The target is a bacterial cell wall hydrolase SleB domain-containing protein.

Target sequence: MTLLEGLLWLTLNVYHEARSEPTVGQVAVALVTLNRANERHVPIKDIVKEPYQFSWTFQKNSYIPDDPKAFLQCMKSVYIALQTNDFTQGATHYHVDGITPYWASKYTYLNQFGSHKFYK

Starting nanobody, numbered sequentially along the chain: QVQLVESGGGVVQAGGSLRLSCAASGSLVSLFSRAWYRQAPGNVRRLVAAISPSGSSTNYEDSVRGRFTISRDNAENTVSLQMNSLKPEDTAIYYCNVINRTSLLTGEPGSWGQGTQVTVSS

Computed backbone of the complex, before any changes:
Amino acid sequence: MTLLEGLLWLTLNVYHEARSEPTVGQVAVALVTLNRANERHVPIKDIVKEPYQFSWTFQKNSYIPDDPKAFLQCMKSVYIALQTNDFTQGATHYHVDGITPYWASKYTYLNQFGSHKFYK
Amino acid sequence: QVQLVESGGGVVQAGGSLRLSCAASGSLVSLFSRAWYRQAPGNVRRLVAAISPSGSSTNYEDSVRGRFTISRDNAENTVSLQMNSLKPEDTAIYYCNVINRTSLLTGEPGSWGQGTQVTVSS
Repeated sequence: MTLLEGLLWLTLNVYHEARSEPTVGQVAVALVTLNRANERHVPIKDIVKEPYQFSWTFQKNSYIPDDPKAFLQCMKSVYIALQTNDFTQGATHYHVDGITPYWASKYTYLNQFGSHKFYK
Repeated sequence: QVQLVESGGGVVQAGGSLRLSCAASGSLVSLFSRAWYRQAPGNVRRLVAAISPSGSSTNYEDSVRGRFTISRDNAENTVSLQMNSLKPEDTAIYYCNVINRTSLLTGEPGSWGQGTQVTVSS
């Protein structure tokens, strides 16, 4: 798999998961995706396409972005994530603030970035 | 630059055990998953076992599950592979590996050691 293909998969995930989040939230989602791949010793594509990990992959019949400006912003956030220290401290899970999923009690809360709470 | 040095290989009879060790230089190695690969003569290098940065998650090739155990010691920057119930088909050069963020994007393995030979006689 090419570097460009890997970058596109990561950017697509950030776009669909966090395109309306501030830059710090988008970077955090990118870091979570990288942390999951690192934990599993698998490439980003496998994490993004894994069933039920990210809702957009099984809810859409097309992965093509429909907002080019938001997609470009997400690409910039991915670039930052690849160049920065992991300020999420190894986060592998997140959820929208105001909703507490069943798994949250099983993981350690780390911080909130944008509208998401991050856990490992 | 990460440097990786494997040790612990050798010749052992079928049913025997060996413990491989891989020392790494570099302060950031603990942030990444580590792995053992092996290469039998005439074959490609294939994943044997991998371990997450914290050591809390492991995965194994089907043929070694239950017989091999991967572990890491982040204080010593080492990863180890305990190989029990060895079979002639386990004969290969074993390489340790550290991934990086490029590896996560491409699926290509990261940094390699020089390898250590494991030979299992029948």

Every structure and outcome here is a computed prediction, not a laboratory measurement.

The first variant makes the swap Gly107→Ile in the binder's CDR3 loop. The starting design has no reliable placement on the target, so the glycine has no contacts to describe. The predicted effect on binding is a reduction. The variant also lacks a clear placement, leaving the drop unexplained, and the starting design remains the incumbent, the best design so far.

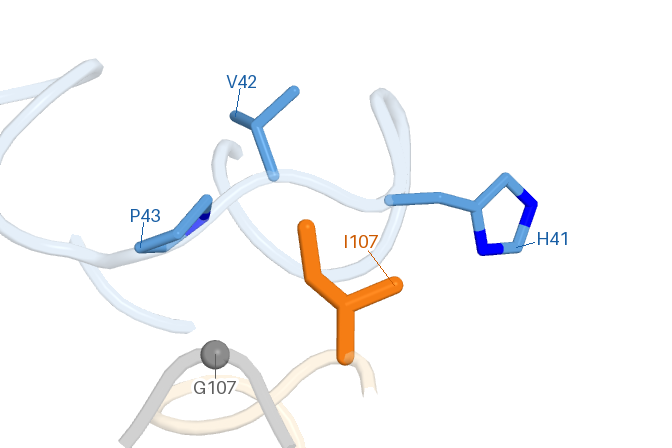
Gly107→Ile, with the old residue in gray, the new one in orange, and target residues His41, Val42 and Pro43 in blue. These views use one predicted model apiece and draw its polar contacts as dashes; a bond that most other predictions lack is treated as absent in the text.

Next comes Leu31→Thr in CDR1, again with no established contacts beforehand. The swap strongly favors predicted binding, and this variant becomes the incumbent. The binder now settles into a definite position, with its Thr31 backbone hydrogen-bonded to target Asn38. Since that bond does not use the side chain, the smaller, more polar threonine may help indirectly by shaping the loop.

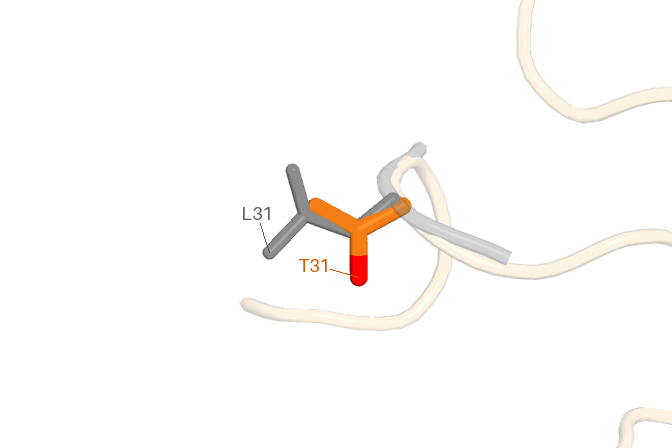
Leu31→Thr, with no target residue near enough to draw.

Leu104→Phe changes a CDR3 residue that rests against the target's helical Leu34, Ala37 and Asn38 and shares a backbone hydrogen bond with its Ile44. The modelled affinity trails the incumbent's by a wide margin. No dependable binding arrangement remains, perhaps because this version of the loop cannot accommodate a rigid aromatic ring.

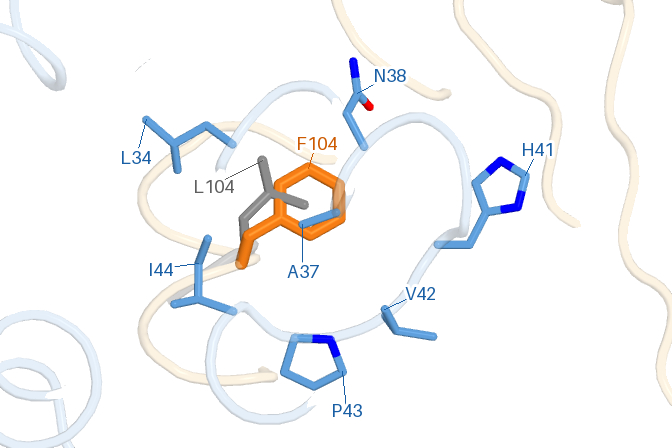
Leu104→Phe among target residues including Leu34, Ala37, Asn38 and Ile44.

Pro109→Ser replaces a CDR3 proline that has no lasting contact with the target. The variant is predicted to associate far less readily than the incumbent. Its placement becomes uncertain. Proline restricts the backbone, so it may help hold the loop in shape.

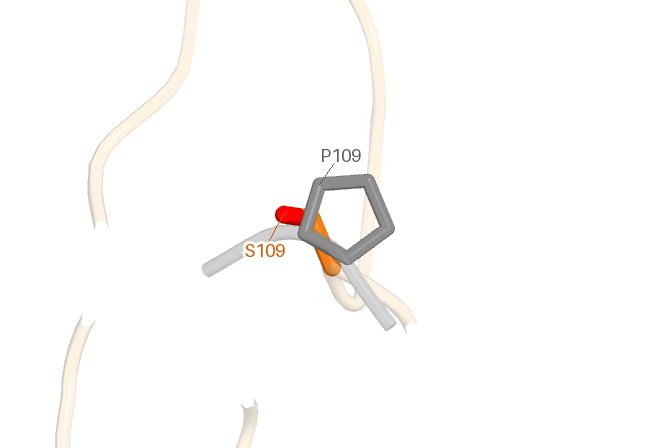
Pro109→Ser, with no target residue within drawing range.

Thr31→Ser/Gly107→Ala alters the CDR1 residue whose backbone bonds to target Asn38 and a glycine that grazes target Pro43. With this pair included, the binder is expected to fall far short of the incumbent. It no longer docks convincingly. Removing one methyl group and adding another could disturb either loop, but the two effects cannot be separated.

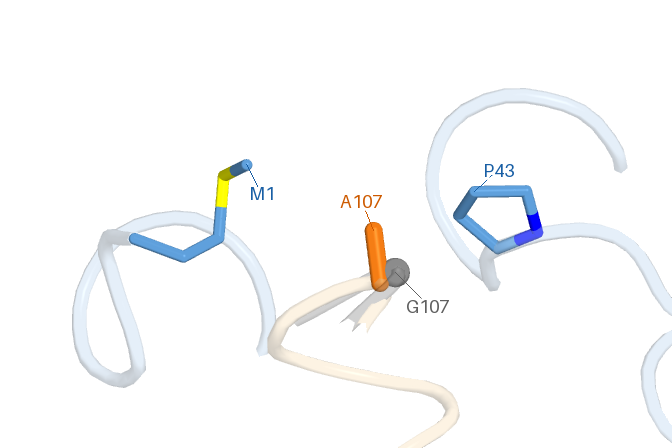
Gly107→Ala near target Met1 and Pro43.

Ser103→Phe puts a large ring at a CDR3 position with no consistent target contact. Against the incumbent, predicted binding is weaker. Phe103 leans on target Val42, and binder Arg101 gains a hydrogen bond to the backbone of target Leu82. However, the binder loses Thr31's bond to target Asn38 and the contacts of Ser52 and Pro53 with target Glu39, which may outweigh the gains.

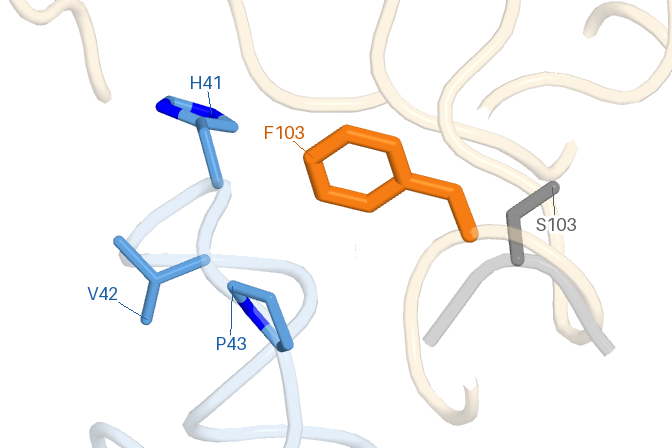
Ser103→Phe beside target His41, Val42 and Pro43.

Ser56→Lys/Thr106→Gln changes a CDR2 serine that brushes target Glu39 and a CDR3 threonine that sits against target Leu3. The computed effect on binding, judged against the incumbent, is a large reduction. Lysine could in principle pair with the glutamate, but no trustworthy complex emerges, and either longer side chain could be responsible.

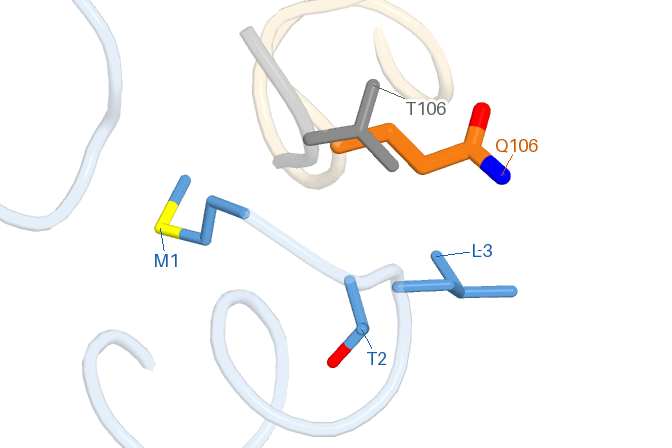
Thr106→Gln near target Met1, Thr2 and Leu3.

Thr106→Ser/Glu108→Gly trims that same neighbor of target Leu3 and removes a CDR3 glutamate with no regular partner on the target. The pair disfavors modelled binding. Ser106 still reaches Leu3, but binder Pro53 loses touch with target Glu39. A more flexible CDR3 might shift how the whole binder sits.

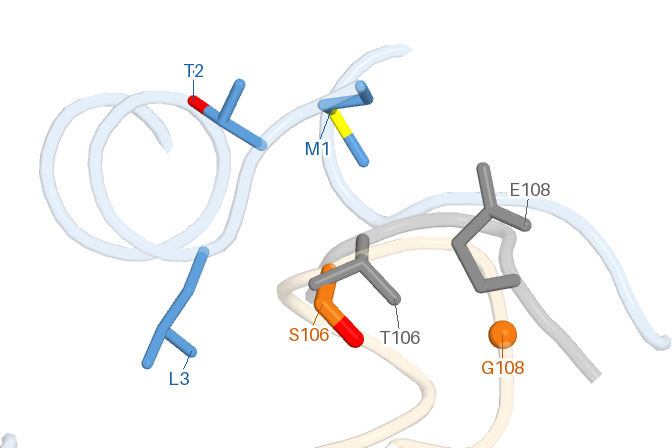
Thr106→Ser/Glu108→Gly with target Met1, Thr2 and Leu3.

Ser52→Thr/Thr106→Ser combines the trim beside target Leu3 with a change to a CDR2 serine lying against target Glu39. The predicted affinity falls below the incumbent's. Ser106 keeps its contact, while Thr52 only skims target Glu39 and His41. Binder Arg101 gains packing against target Leu34 and Leu82, but binder Thr31 and Ser33 lose their backbone bonds to target Asn38, and Pro53 again leaves Glu39. Contacts around Asn38 and Glu39 seem hard to compensate for.

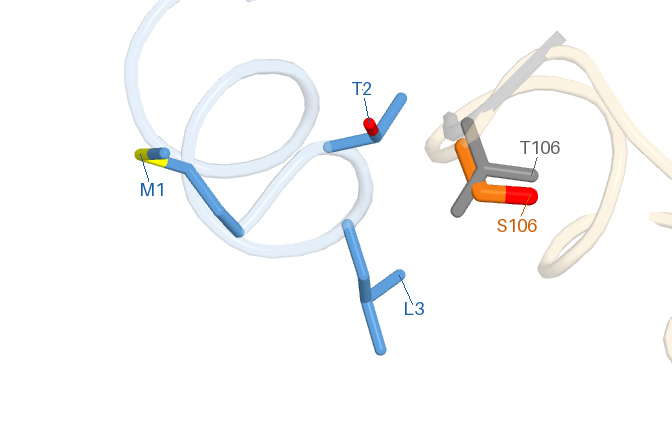
Thr106→Ser beside target Met1, Thr2 and Leu3.

Ile99→Pro/Ser103→Phe changes a CDR3 isoleucine that touches target His41 and revisits the serine with no steady partner. This variant is predicted to associate more readily than the incumbent and takes its place. Pro99 keeps the His41 contact, and Phe103 meets both His41 and Val42 on the target. Binder Ser52 lets go of target Glu39, and binder Arg101 loses a bond to the backbone of target Ala81. Because Ser103→Phe alone was unfavorable, the proline appears to make the difference, possibly by bending the loop so that the ring fits.

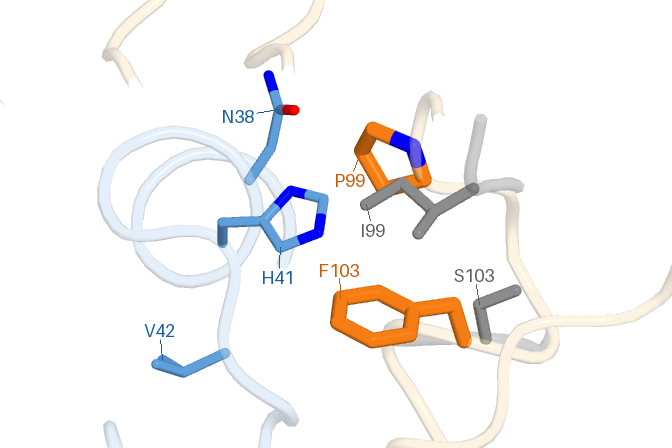
Ile99→Pro/Ser103→Phe with target Asn38, His41 and Val42.

Ala35→Val enlarges a CDR1 residue nestled against target His41. As long as it carries this swap, the binder is expected to underperform the incumbent badly. It loses its defined position, suggesting that there is too little room here for a branched side chain.

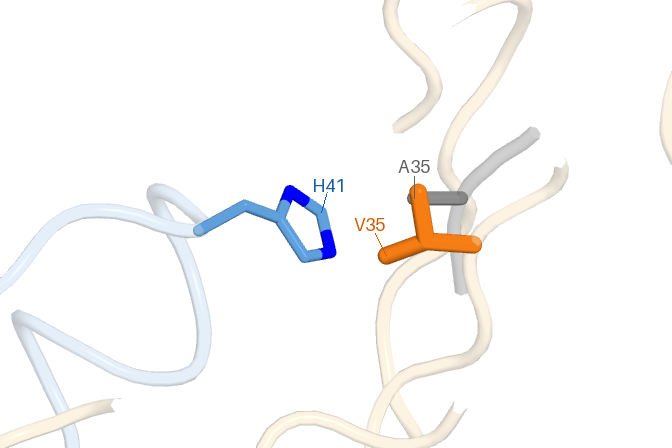
Ala35→Val next to target His41.

Ser33→Tyr replaces a CDR1 serine that hydrogen-bonds to target Asn38 through both backbone and side chain, and also to target His41. Compared with the incumbent, computed binding is far weaker. No credible docking survives. Tyrosine keeps a hydroxyl, but its bulky ring probably carries that group too far out to rebuild the network.

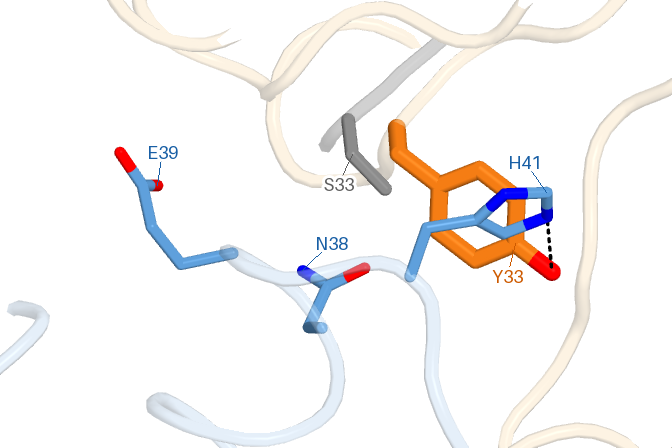
Ser33→Tyr with target Asn38, Glu39 and His41.

Leu28→Thr changes a CDR1 residue that makes no sustained contact with the target. The predicted effect on binding is about neutral, and the incumbent stays. Thr28 finds no partner either, which may explain the tolerance, although binder Ser33 adds packing against target His41.

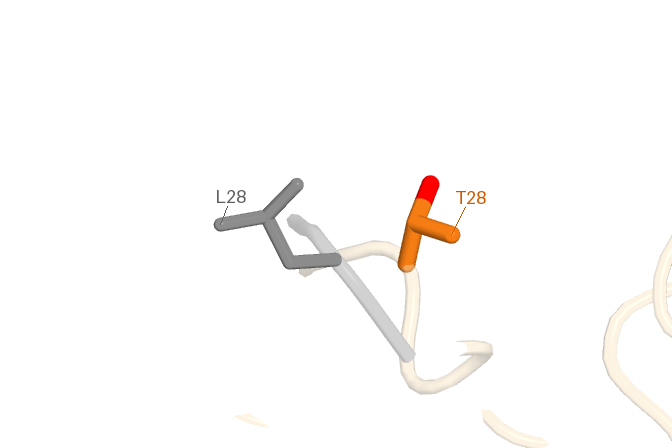
Leu28→Thr, with the old binder overlaid on the new pose and no target residue close enough to show.

Leu28→Thr/Leu104→Phe/Gly110→Asn changes two residues without stable target contacts, along with Leu104, which lies on target Leu34, Ala37 and Asn38 and bonds to Ile44. Together the swaps favor predicted binding, and all three pass into the new incumbent. Phe104 preserves the leucine's packing and backbone bond, Thr28 and Asn110 form no steady contacts, and binder Ser52 regains target Glu39. No single swap can be credited. The ring that was so costly earlier may fit now because CDR3 also carries Pro99, Phe103 and Asn110.

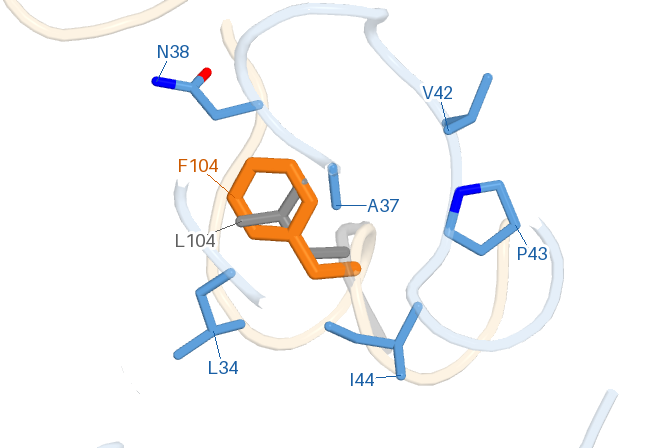
Leu104→Phe with target Leu34, Ala37, Asn38, Val42, Pro43 and Ile44.

Ser33→Phe/Phe104→Met/Thr106→Trp alters the serine bonded to target Asn38 and His41, the ring on the target helix, and the threonine beside target Leu3. The modelled affinity lags far behind the incumbent's. The binder adopts a different pose: Phe33 meets target Thr23, Val24, Val27, Ile80 and Phe87, Met104 meets target Leu3 and Leu82, and Trp106 meets target Leu34, Asn38 and Leu82. These largely hydrophobic contacts apparently cannot replace the earlier polar network, though no one swap can be blamed.

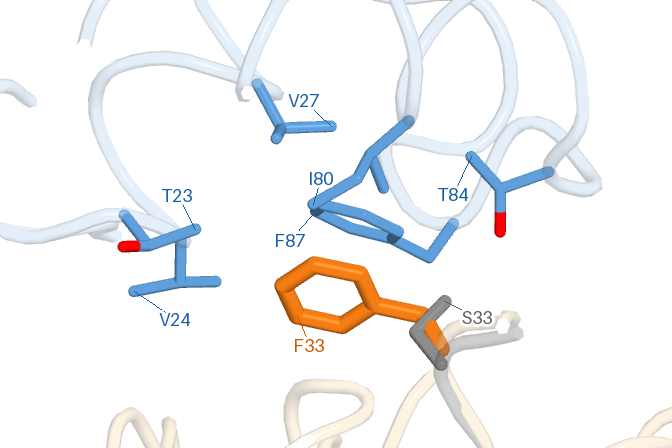
Ser33→Phe, with the old binder overlaid on the new pose, near target Thr23, Val24, Val27, Ile80, Thr84 and Phe87.

Thr31→Gln/Ala35→His enlarges two CDR1 residues, one bonded through its backbone to target Asn38 and the other touching target His41. The variant is predicted to associate much less readily than the incumbent. It has no well-defined placement. Crowding at binder position 35 would agree with the valine result, but the glutamine may also contribute.

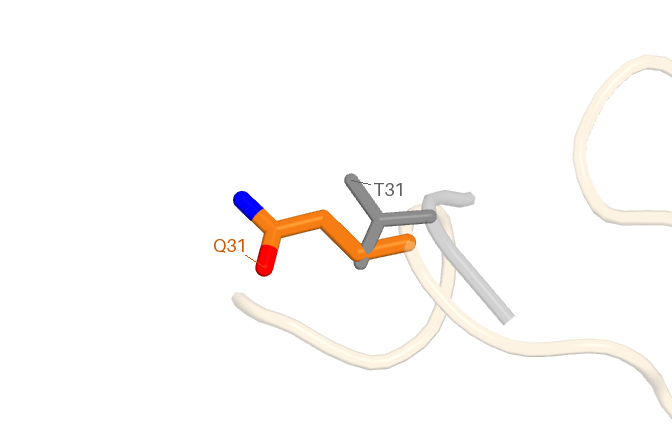
Thr31→Gln, with no target residue close enough to appear.

The best design overall carries Leu28→Thr/Leu31→Thr/Ile99→Pro/Ser103→Phe/Leu104→Phe/Gly110→Asn. Its interface is confidently modelled, and its predicted binding is far better than the starting nanobody's.

Final sequence: QVQLVESGGGVVQAGGSLRLSCAASGSTVSTFSRAWYRQAPGNVRRLVAAISPSGSSTNYEDSVRGRFTISRDNAENTVSLQMNSLKPEDTAIYYCNVPNRTFFLTGEPNSWGQGTQVTVSS

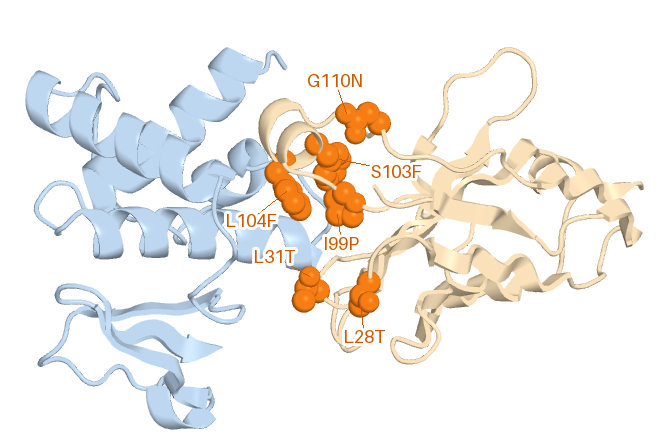
The whole final complex, with the target in pale blue, the binder in pale orange, and side chains that differ from the start as orange spheres.

The predictions favor a binder that closely surrounds target His41 and hydrogen-bonds to target Asn38. On the binder, small, polar Ser33 bonds to both, Tyr37 and Asn97 add bonds to the histidine, and Ala35, Pro99 and Phe103 enclose it. Threonine is the preferred residue among those tried at binder position 31, while compact Ser52 and Pro53 cover target Glu39.

They also favor a mostly hydrophobic stretch of CDR3. Binder position 104 takes leucine or, depending on the surrounding sequence, phenylalanine against the target helix, with its backbone bonded to target Ile44. Binder Leu105 covers target Leu3, Gly6, Leu7 and Leu82, and Thr106 joins it on Leu3. Binder Arg101 lies against target Leu82 and bonds to the backbone of Thr84.

The changes to avoid, on this computed evidence, are added bulk at binder positions 33 and 35, loss of Pro109, and Phe103 without Pro99. Thr106 is also worth keeping, since every variant that replaced it fared worse, though always with other swaps alongside. Aromatic residues in CDR3 are best judged together with the residues that shape the loop.